The target was a bacterial protein of the TIGR04076 family, and the binder an 88-residue minibinder.

Target sequence: MANYKIKCEAVDIRGESGTCPGSAKCRKGEIYILAARTPEPGGMCGRAFAAVHPMAFAMRWSEKMEWEKAEHVDVICPDGFVTYRLSRIKE

Starting binder sequence: SRREALRRAALRFARRMGAVFPAEKRLIEFLVTKIDGLSEDQFNELIIVFMQIAAGMYEDLVRNGGSEEDKRTVRGFYNWLARLLASN

The two are predicted to dock like this:
């Protein structure tokens, strides 16, 4: 069975600043690696992690899901500020 | 078995909630197909994943004025998942 690490990148943030107004202060372009542990390098917004984890988990165990039209899946954070782009890290 | 219990409960939940949450229905149904291939640690992680999906659905229902019946259904599934995880 497939076992991928997932790249999670903040590809868009609503507003002019490029920084999420929430306490985690996510910046556009931040990258997190999602696997069996909490994100590396760490410090990912906890609400965002809870929102992306289910899709990331599904992607870890599959080469492609039937609804994947691109090589990535976008998930919007619960507050609607940040768009996270998930992709499999191929080695 | 915990795996069969999860499969049955998750599919019923997805079917019941799918009209309001079609994306979550699709994701849950996909994840159910993976149950038998997971290790015990991965299966416990999947229970947590379903709890996260349910929590997001509950938050959405609260934010957008969803029915009390739907809120009760989602909360019930979340609590059932928590008990299943604890029975490990």
């Amino acid at each position: 069975m497939a076992n991928y690490k997932i790249k999670c990148e903040a590809v868009d943030i609503r507003g002019e600043s490029g920084t999420c107004p929430g306490s985690a202060k996510c910046r556009k372009g931040e990258i997190y690696i999602l696997a069996a542990r909490t994100p590396e390098p760490g410090g990912m917004c906890g609400r965002a992690f809870a929102a992306v984890h289910p899709m990331a988990f599904a992607m870890r165990w599959s080469e492609k899901m039937e609804w994947e039209k691109a090589e990535h899946v976008d998930v919007i954070c619960p507050d609607g500020f940040v768009t996270y782009r998930l992709s499999r890290i191929k080695e | 078995s915990r795996r069969e219990a999860l499969r049955r409960a998750a599919l019923r939940f997805a079917r019941r909630m799918g009209a309001v949450f079609p994306a979550e229905k699709r994701l849950i149904e996909f994840l159910v197909t993976k149950i038998d291939g997971l290790s015990e640690d991965q299966f416990n992680e999947l229970i947590i994943v379903f709890m996260q999906i349910a929590a997001g659905m509950y938050e959405d229902l609260v934010r957008n004025g969803g029915s009390e019946e739907d809120k009760r259904t989602v909360r019930g599934f979340y609590n059932w998942l928590a008990r299943l995880l604890a029975s490990n």

The site lay mainly along a helical stretch of the target bearing H53, P54, M55, F57, A58, R60 and W61, followed by a loop with S62, M65 and W67. This largely nonpolar surface met the binder's second and third helices and the loop between them. Off to one side, the target's R47 formed a salt bridge with binder E59. All complexes described here were modelled, and the binding outcomes drawn from them are predictions rather than measurements.

Each variant was compared with its parent, the best design up to that point. Changes always refer to binder residues.

## Positions 45 and 46

The variant with E45→N and L46→I, in the third helix, was a far poorer predicted binder than the parent. E45 had formed a salt bridge with target R60 and a hydrogen bond with H53, and both it and L46 had touched F57. The variant could not be placed reliably on the target. Asparagine lacks glutamate's charge and reach, and isoleucine branches closer to the backbone than leucine, so either change could have been responsible.

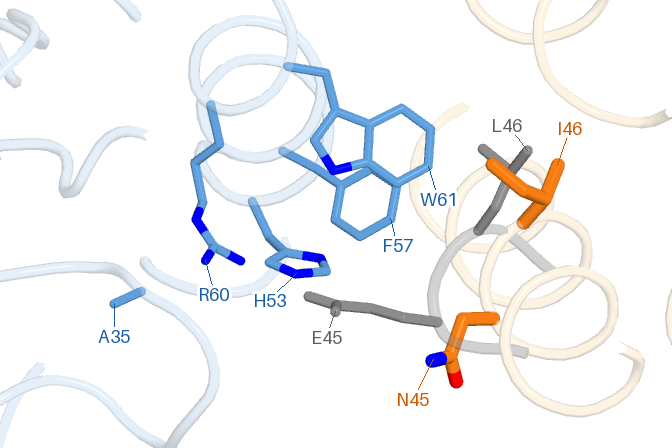
E45→N and L46→I near H53, F57 and R60, with old side chains in gray, new ones in orange and target residues in blue. Dashes in these pictures mark polar contacts in a single prediction; the text counts only contacts that most of the models share.

## Positions 30 and 45

Combining F30→M with E45→T gave a variant that scored far below the parent and had no dependable bound model. F30, in the second helix, had rested among target A58, S62, M65 and W67. Methionine is hydrophobic but offers no flat ring, while threonine cannot form a salt bridge with R60. Their effects could not be separated.

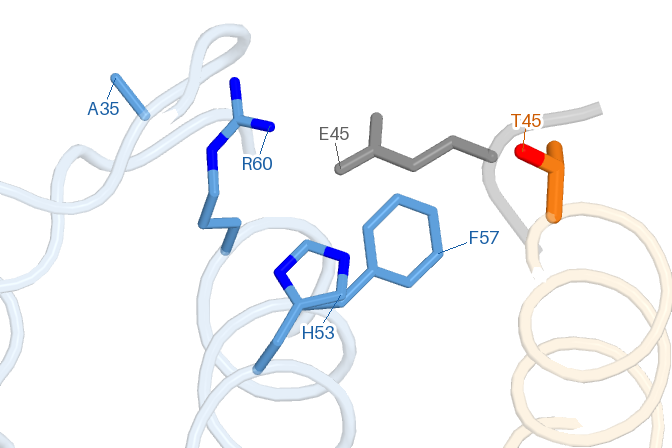
E45→T beside target H53, F57 and R60.

## Position 52

With Q52→N, the variant scored about level with the parent. The shorter amide, in the third helix, kept the hydrogen bond to target H53 and lay against A50 and P54 instead of against the histidine. Binder E45 also lost its nonpolar contact with H53. These gains and losses apparently balanced, and the change was not kept.

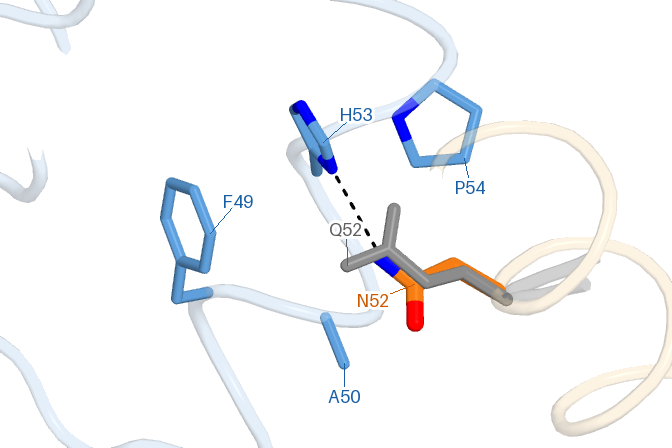
Q52→N beside target A50, H53 and P54.

## Position 34

K34→E made a poorer predicted binder. The lysine, in the second helix, had only grazed target W61, and the variant's placement was uncertain. So light a contact did not explain the decline, although reversing the charge may have mattered.

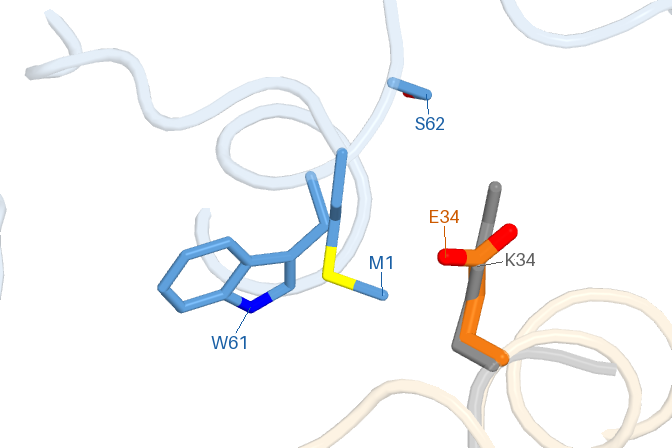
K34→E near target M1, W61 and S62.

## Positions 30 and 52

The pair F30→S and Q52→I scored far below the parent, with no reliable arrangement of the complex. Serine is too small to cover the patch from target A58 to W67 as phenylalanine had, and isoleucine cannot hydrogen-bond to H53 through its side chain. Either loss may have contributed.

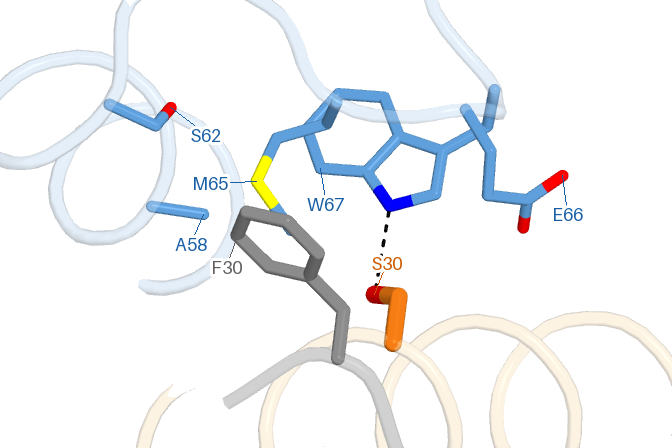
F30→S facing target A58, S62, M65 and W67.

## Positions 26 and 63

A variant carrying R26→E and R63→Y was a much poorer predicted binder, and its position on the target was unresolved. R26, in the second helix, had lain against target W67; arginine suits an aromatic face, whose electrons are less welcoming to a carboxylate. R63, in the third helix, had been close to the like-charged R47. Any relief from removing that repulsion was evidently outweighed.

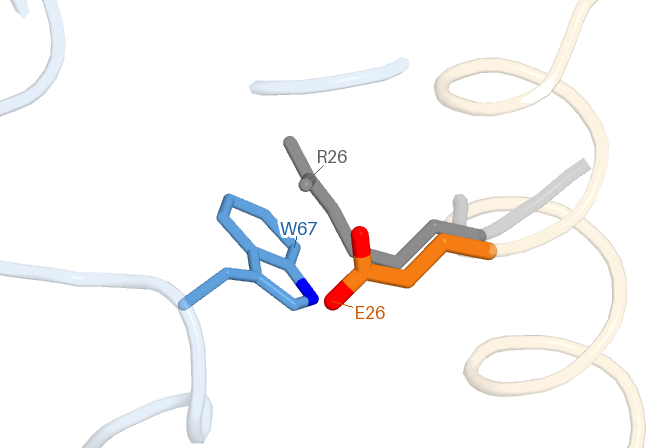
R26→E beside target W67.

## Position 49

V49→N scored below the parent. The valine projected from the third helix onto target H53, P54 and F57, in the middle of the site. No trustworthy complex emerged for the variant. Burying an amide without hydrogen-bond partners is costly, so asparagine probably fitted this nonpolar spot less well.

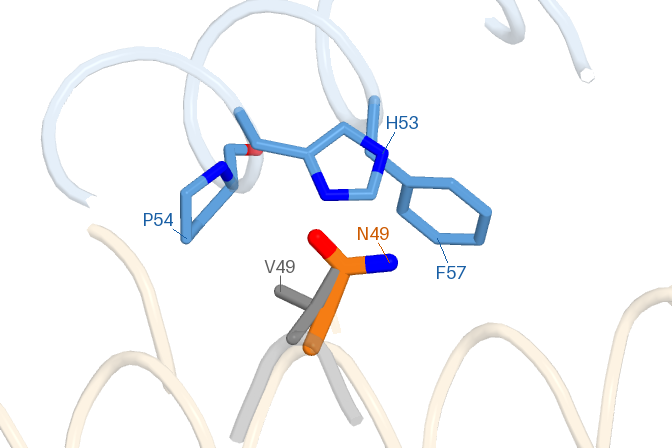
V49→N among target H53, P54 and F57.

## Positions 26 and 30

Together, R26→Y and F30→W produced a poorer predicted binder. Tyrosine kept position 26 in contact with target W67, but the new tryptophan touched A58, S62 and M65 without reaching W67. Elsewhere, binder L38 gained a contact with M1 and V49 lost one with H53. The larger rings may have shifted the fit, though neither could be blamed individually.

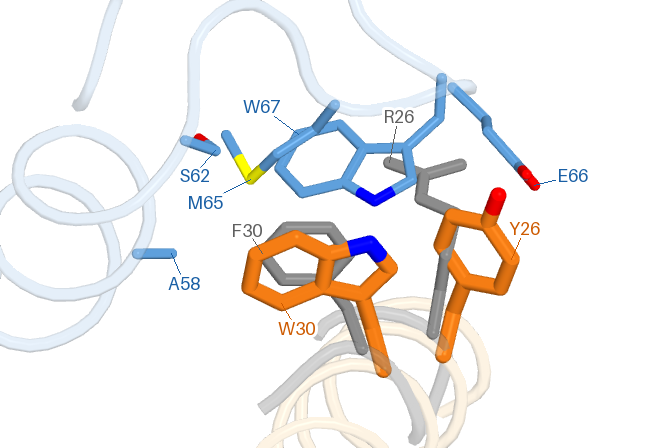
R26→Y and F30→W near target A58, S62, M65 and W67.

## Position 27

The variant with L27→I scored far below the parent. L27, in the second helix, had nestled against target P54, M55 and W67, whereas the variant had no well-defined binding mode. As the two side chains are isomers, the likely cause was shape: moving the branch toward the backbone alters the surface offered to the target and is less favorable in a helix.

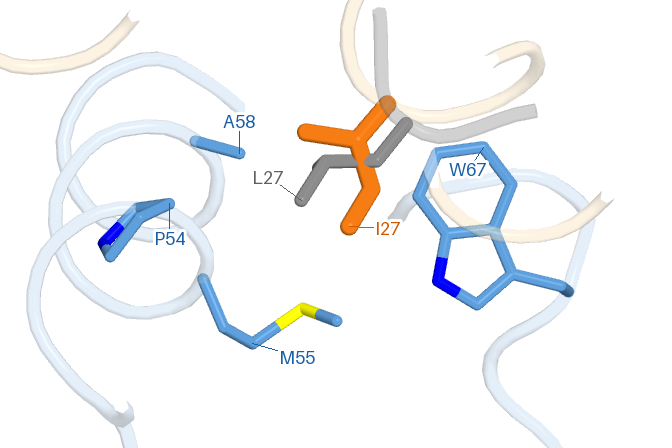
L27→I among target P54, M55 and W67.

## Positions 42 and 52

Q42→D with Q52→N gave a far better predicted binder. Aspartate, early in the third helix, touched target W61 as glutamine had. N52 again hydrogen-bonded to H53 and lay against A50 and P54, while binder E45 traded its nonpolar contact with H53 for one with R37.

Since Q52→N alone had made little difference, the gain pointed to Q42→D, at least in the presence of N52. The contacts did not fully explain it, but a short acidic side chain may have benefited from the nearby target R60. Both changes were carried forward in the new parent.

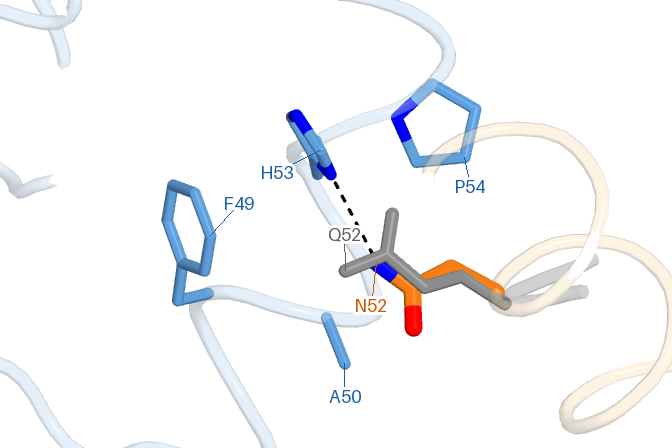
Q52→N, in the variant that also carried Q42→D, beside target A50, H53 and P54.

## Position 52

N52→D was a far poorer predicted binder than the new parent. Aspartate retained the contacts with target A50 and P54 and the hydrogen bond to H53, so the contacts alone offered no explanation. One possibility was the cost of shielding a charge from water in a place where neutral amides had been accommodated.

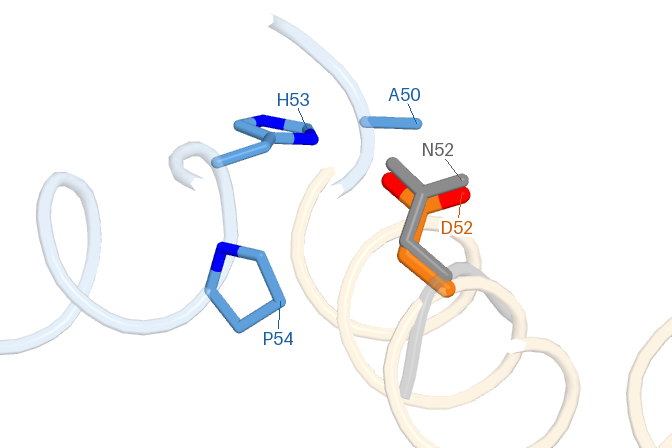
N52→D beside target A50, H53 and P54.

## Position 52

With N52→Y, the variant scored below the parent. The ring lay across target A50, H53 and P54, but the hydrogen bond to H53 disappeared. Farther away, binder K34 picked up M1 and L38 lost F57. The added bulk seemingly failed to compensate for the lost interactions.

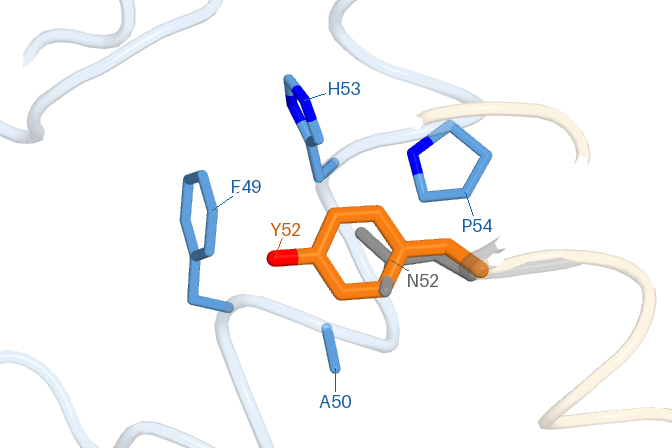
N52→Y against target A50, H53 and P54.

## Positions 48 and 49

I48→L and V49→L, neighbors in the third helix, together made a much poorer predicted binder with no reliable bound structure. I48 had merely brushed target H53, while V49 had been closely engaged with H53, P54 and F57. Crowding by the longer leucine at 49 was plausible, but that change was not tested alone.

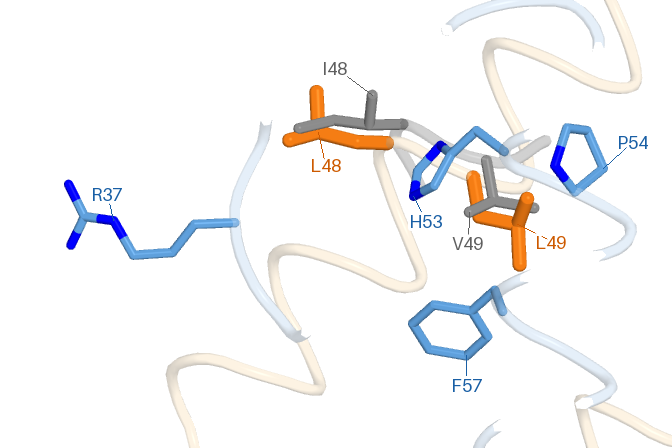
I48→L and V49→L near target H53, P54 and F57.

## Position 31

L31→R scored far below the parent, and the modelling could not settle where the variant sat. The leucine had extended from the second helix to target F57 and A58. Arginine would bring a long, charged side chain to this nonpolar patch, where it would probably be poorly solvated.

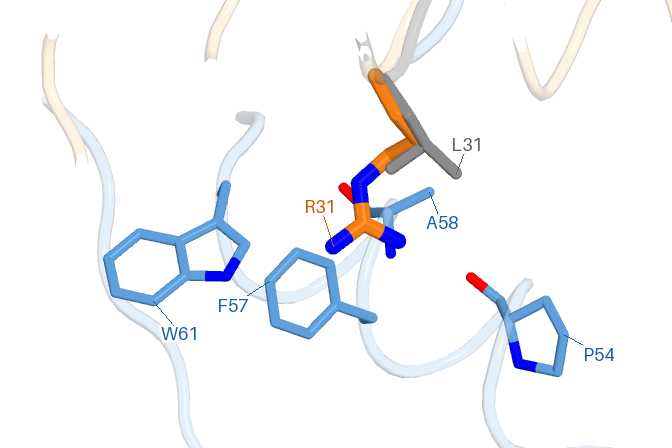
L31→R near target F57, A58 and W61, with the variant laid onto the parent's pose.

## Position 42

The change D42→E gave a poorer predicted binder. Glutamate kept both the negative charge and the contact with target W61, leaving no lost contact to account for the result. Taken with the earlier glutamine, it suggested that charge alone was insufficient and that aspartate's shorter length mattered.

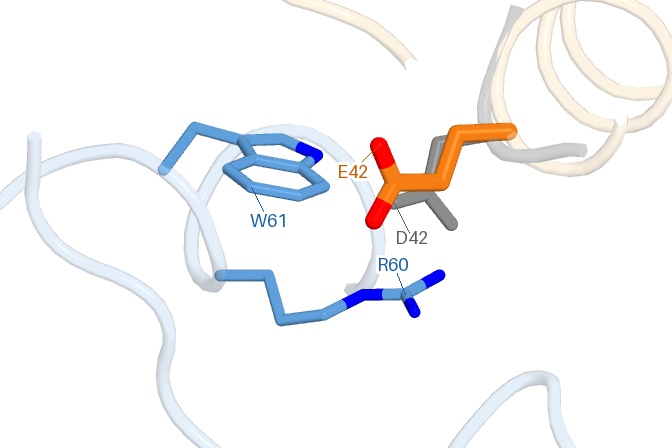
D42→E beside target R60 and W61.

## Positions 31 and 49

The variant with L31→M and V49→F scored far below the parent. Methionine kept target F57 and A58 and also reached W61, while phenylalanine kept P54 and F57 but lost H53. Binder L27 gained A58, and L38 came away from F57. Larger side chains in the center may have disturbed the fit around them, although the two changes were not separated.

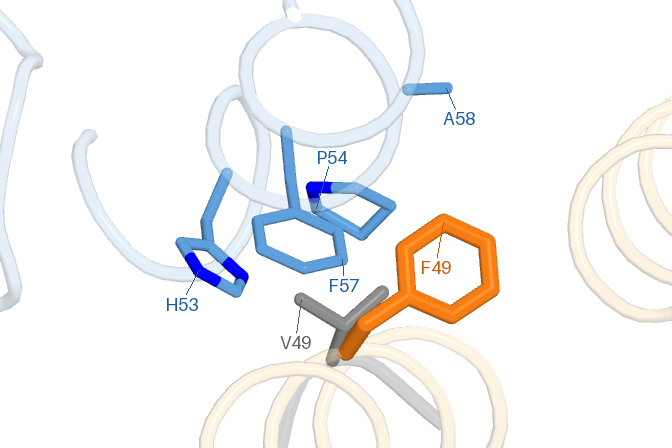
V49→F among target H53, P54, F57 and A58.

## Position 34

K34→H scored much the same as the parent. In this parent, K34 lay against target W61 and hydrogen-bonded to its backbone. Histidine gave up that bond but touched both W61 and M1, while binder F30 lost S62 and L38 lost F57. The exchange brought no clear benefit, and lysine was retained.

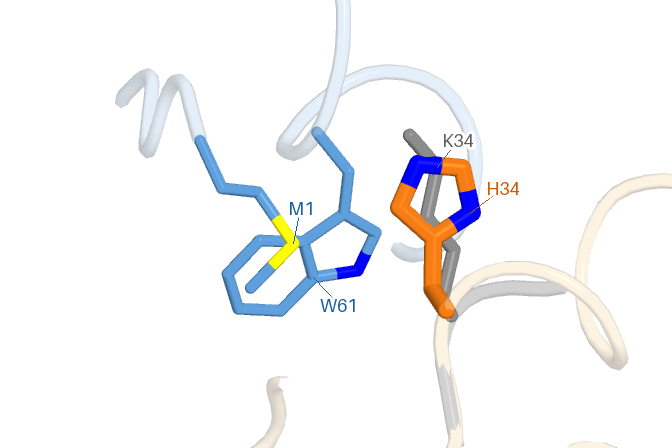
K34→H near target M1 and W61.

## Position 38

L38→F was a better predicted binder than the parent. From the loop between the second and third helices, leucine had touched target F57 and W61; phenylalanine kept both and added M1. Binder K34 also gained M1, though it lost its hydrogen bond to the W61 backbone. There was apparently room here for a ring that covered more of the aromatic and methionine surface. The change was kept.

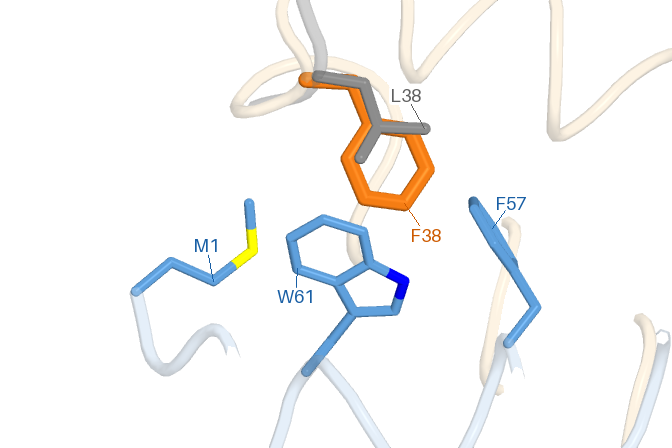
L38→F against target M1, F57 and W61.

## The resulting design

The best design combined L38→F, Q42→D and Q52→N. It was a far better predicted binder than the starting sequence, and its interface was modelled with confidence. In this complex, D42 joined E45 in forming a salt bridge with target R60.

Final binder sequence: SRREALRRAALRFARRMGAVFPAEKRLIEFLVTKIDGFSEDDFNELIIVFMNIAAGMYEDLVRNGGSEEDKRTVRGFYNWLARLLASN

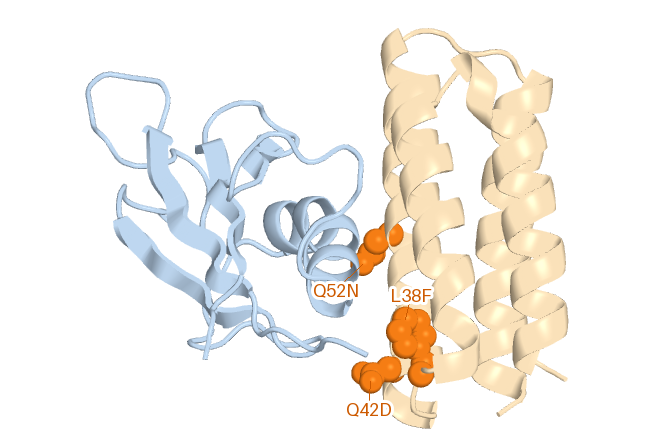
The whole final complex, with the target in pale blue, the binder in pale orange and the side chains that differ from the start as orange spheres.

## What the target favored

The predictions favored a closely fitted hydrophobic center: binder L27 against target P54 and M55, F30 between A58 and W67, L31 and L46 against F57, and V49 and I53 against P54. Polar or charged replacements at 49 and 31 scored lower, as did even the isomer of leucine at 27. Variants with larger residues at 30 or 49 also fell back, though always alongside a second change. Extra bulk helped at loop position 38, where phenylalanine spanned target M1, F57 and W61.

Around this center, the predictions favored a short acid at 42 and retention of glutamate at 45, both facing target R60, and a neutral amide at 52 to hydrogen-bond with H53. Lysine or histidine served at 34 beside W61. Arginine remained at 26 against W67, though it was never varied alone. The changes to avoid, on this computed evidence, were an acid at 34 or 52, tyrosine at 52, a longer acid at 42, and any assumption that a chemically similar side chain would fit the center equally well.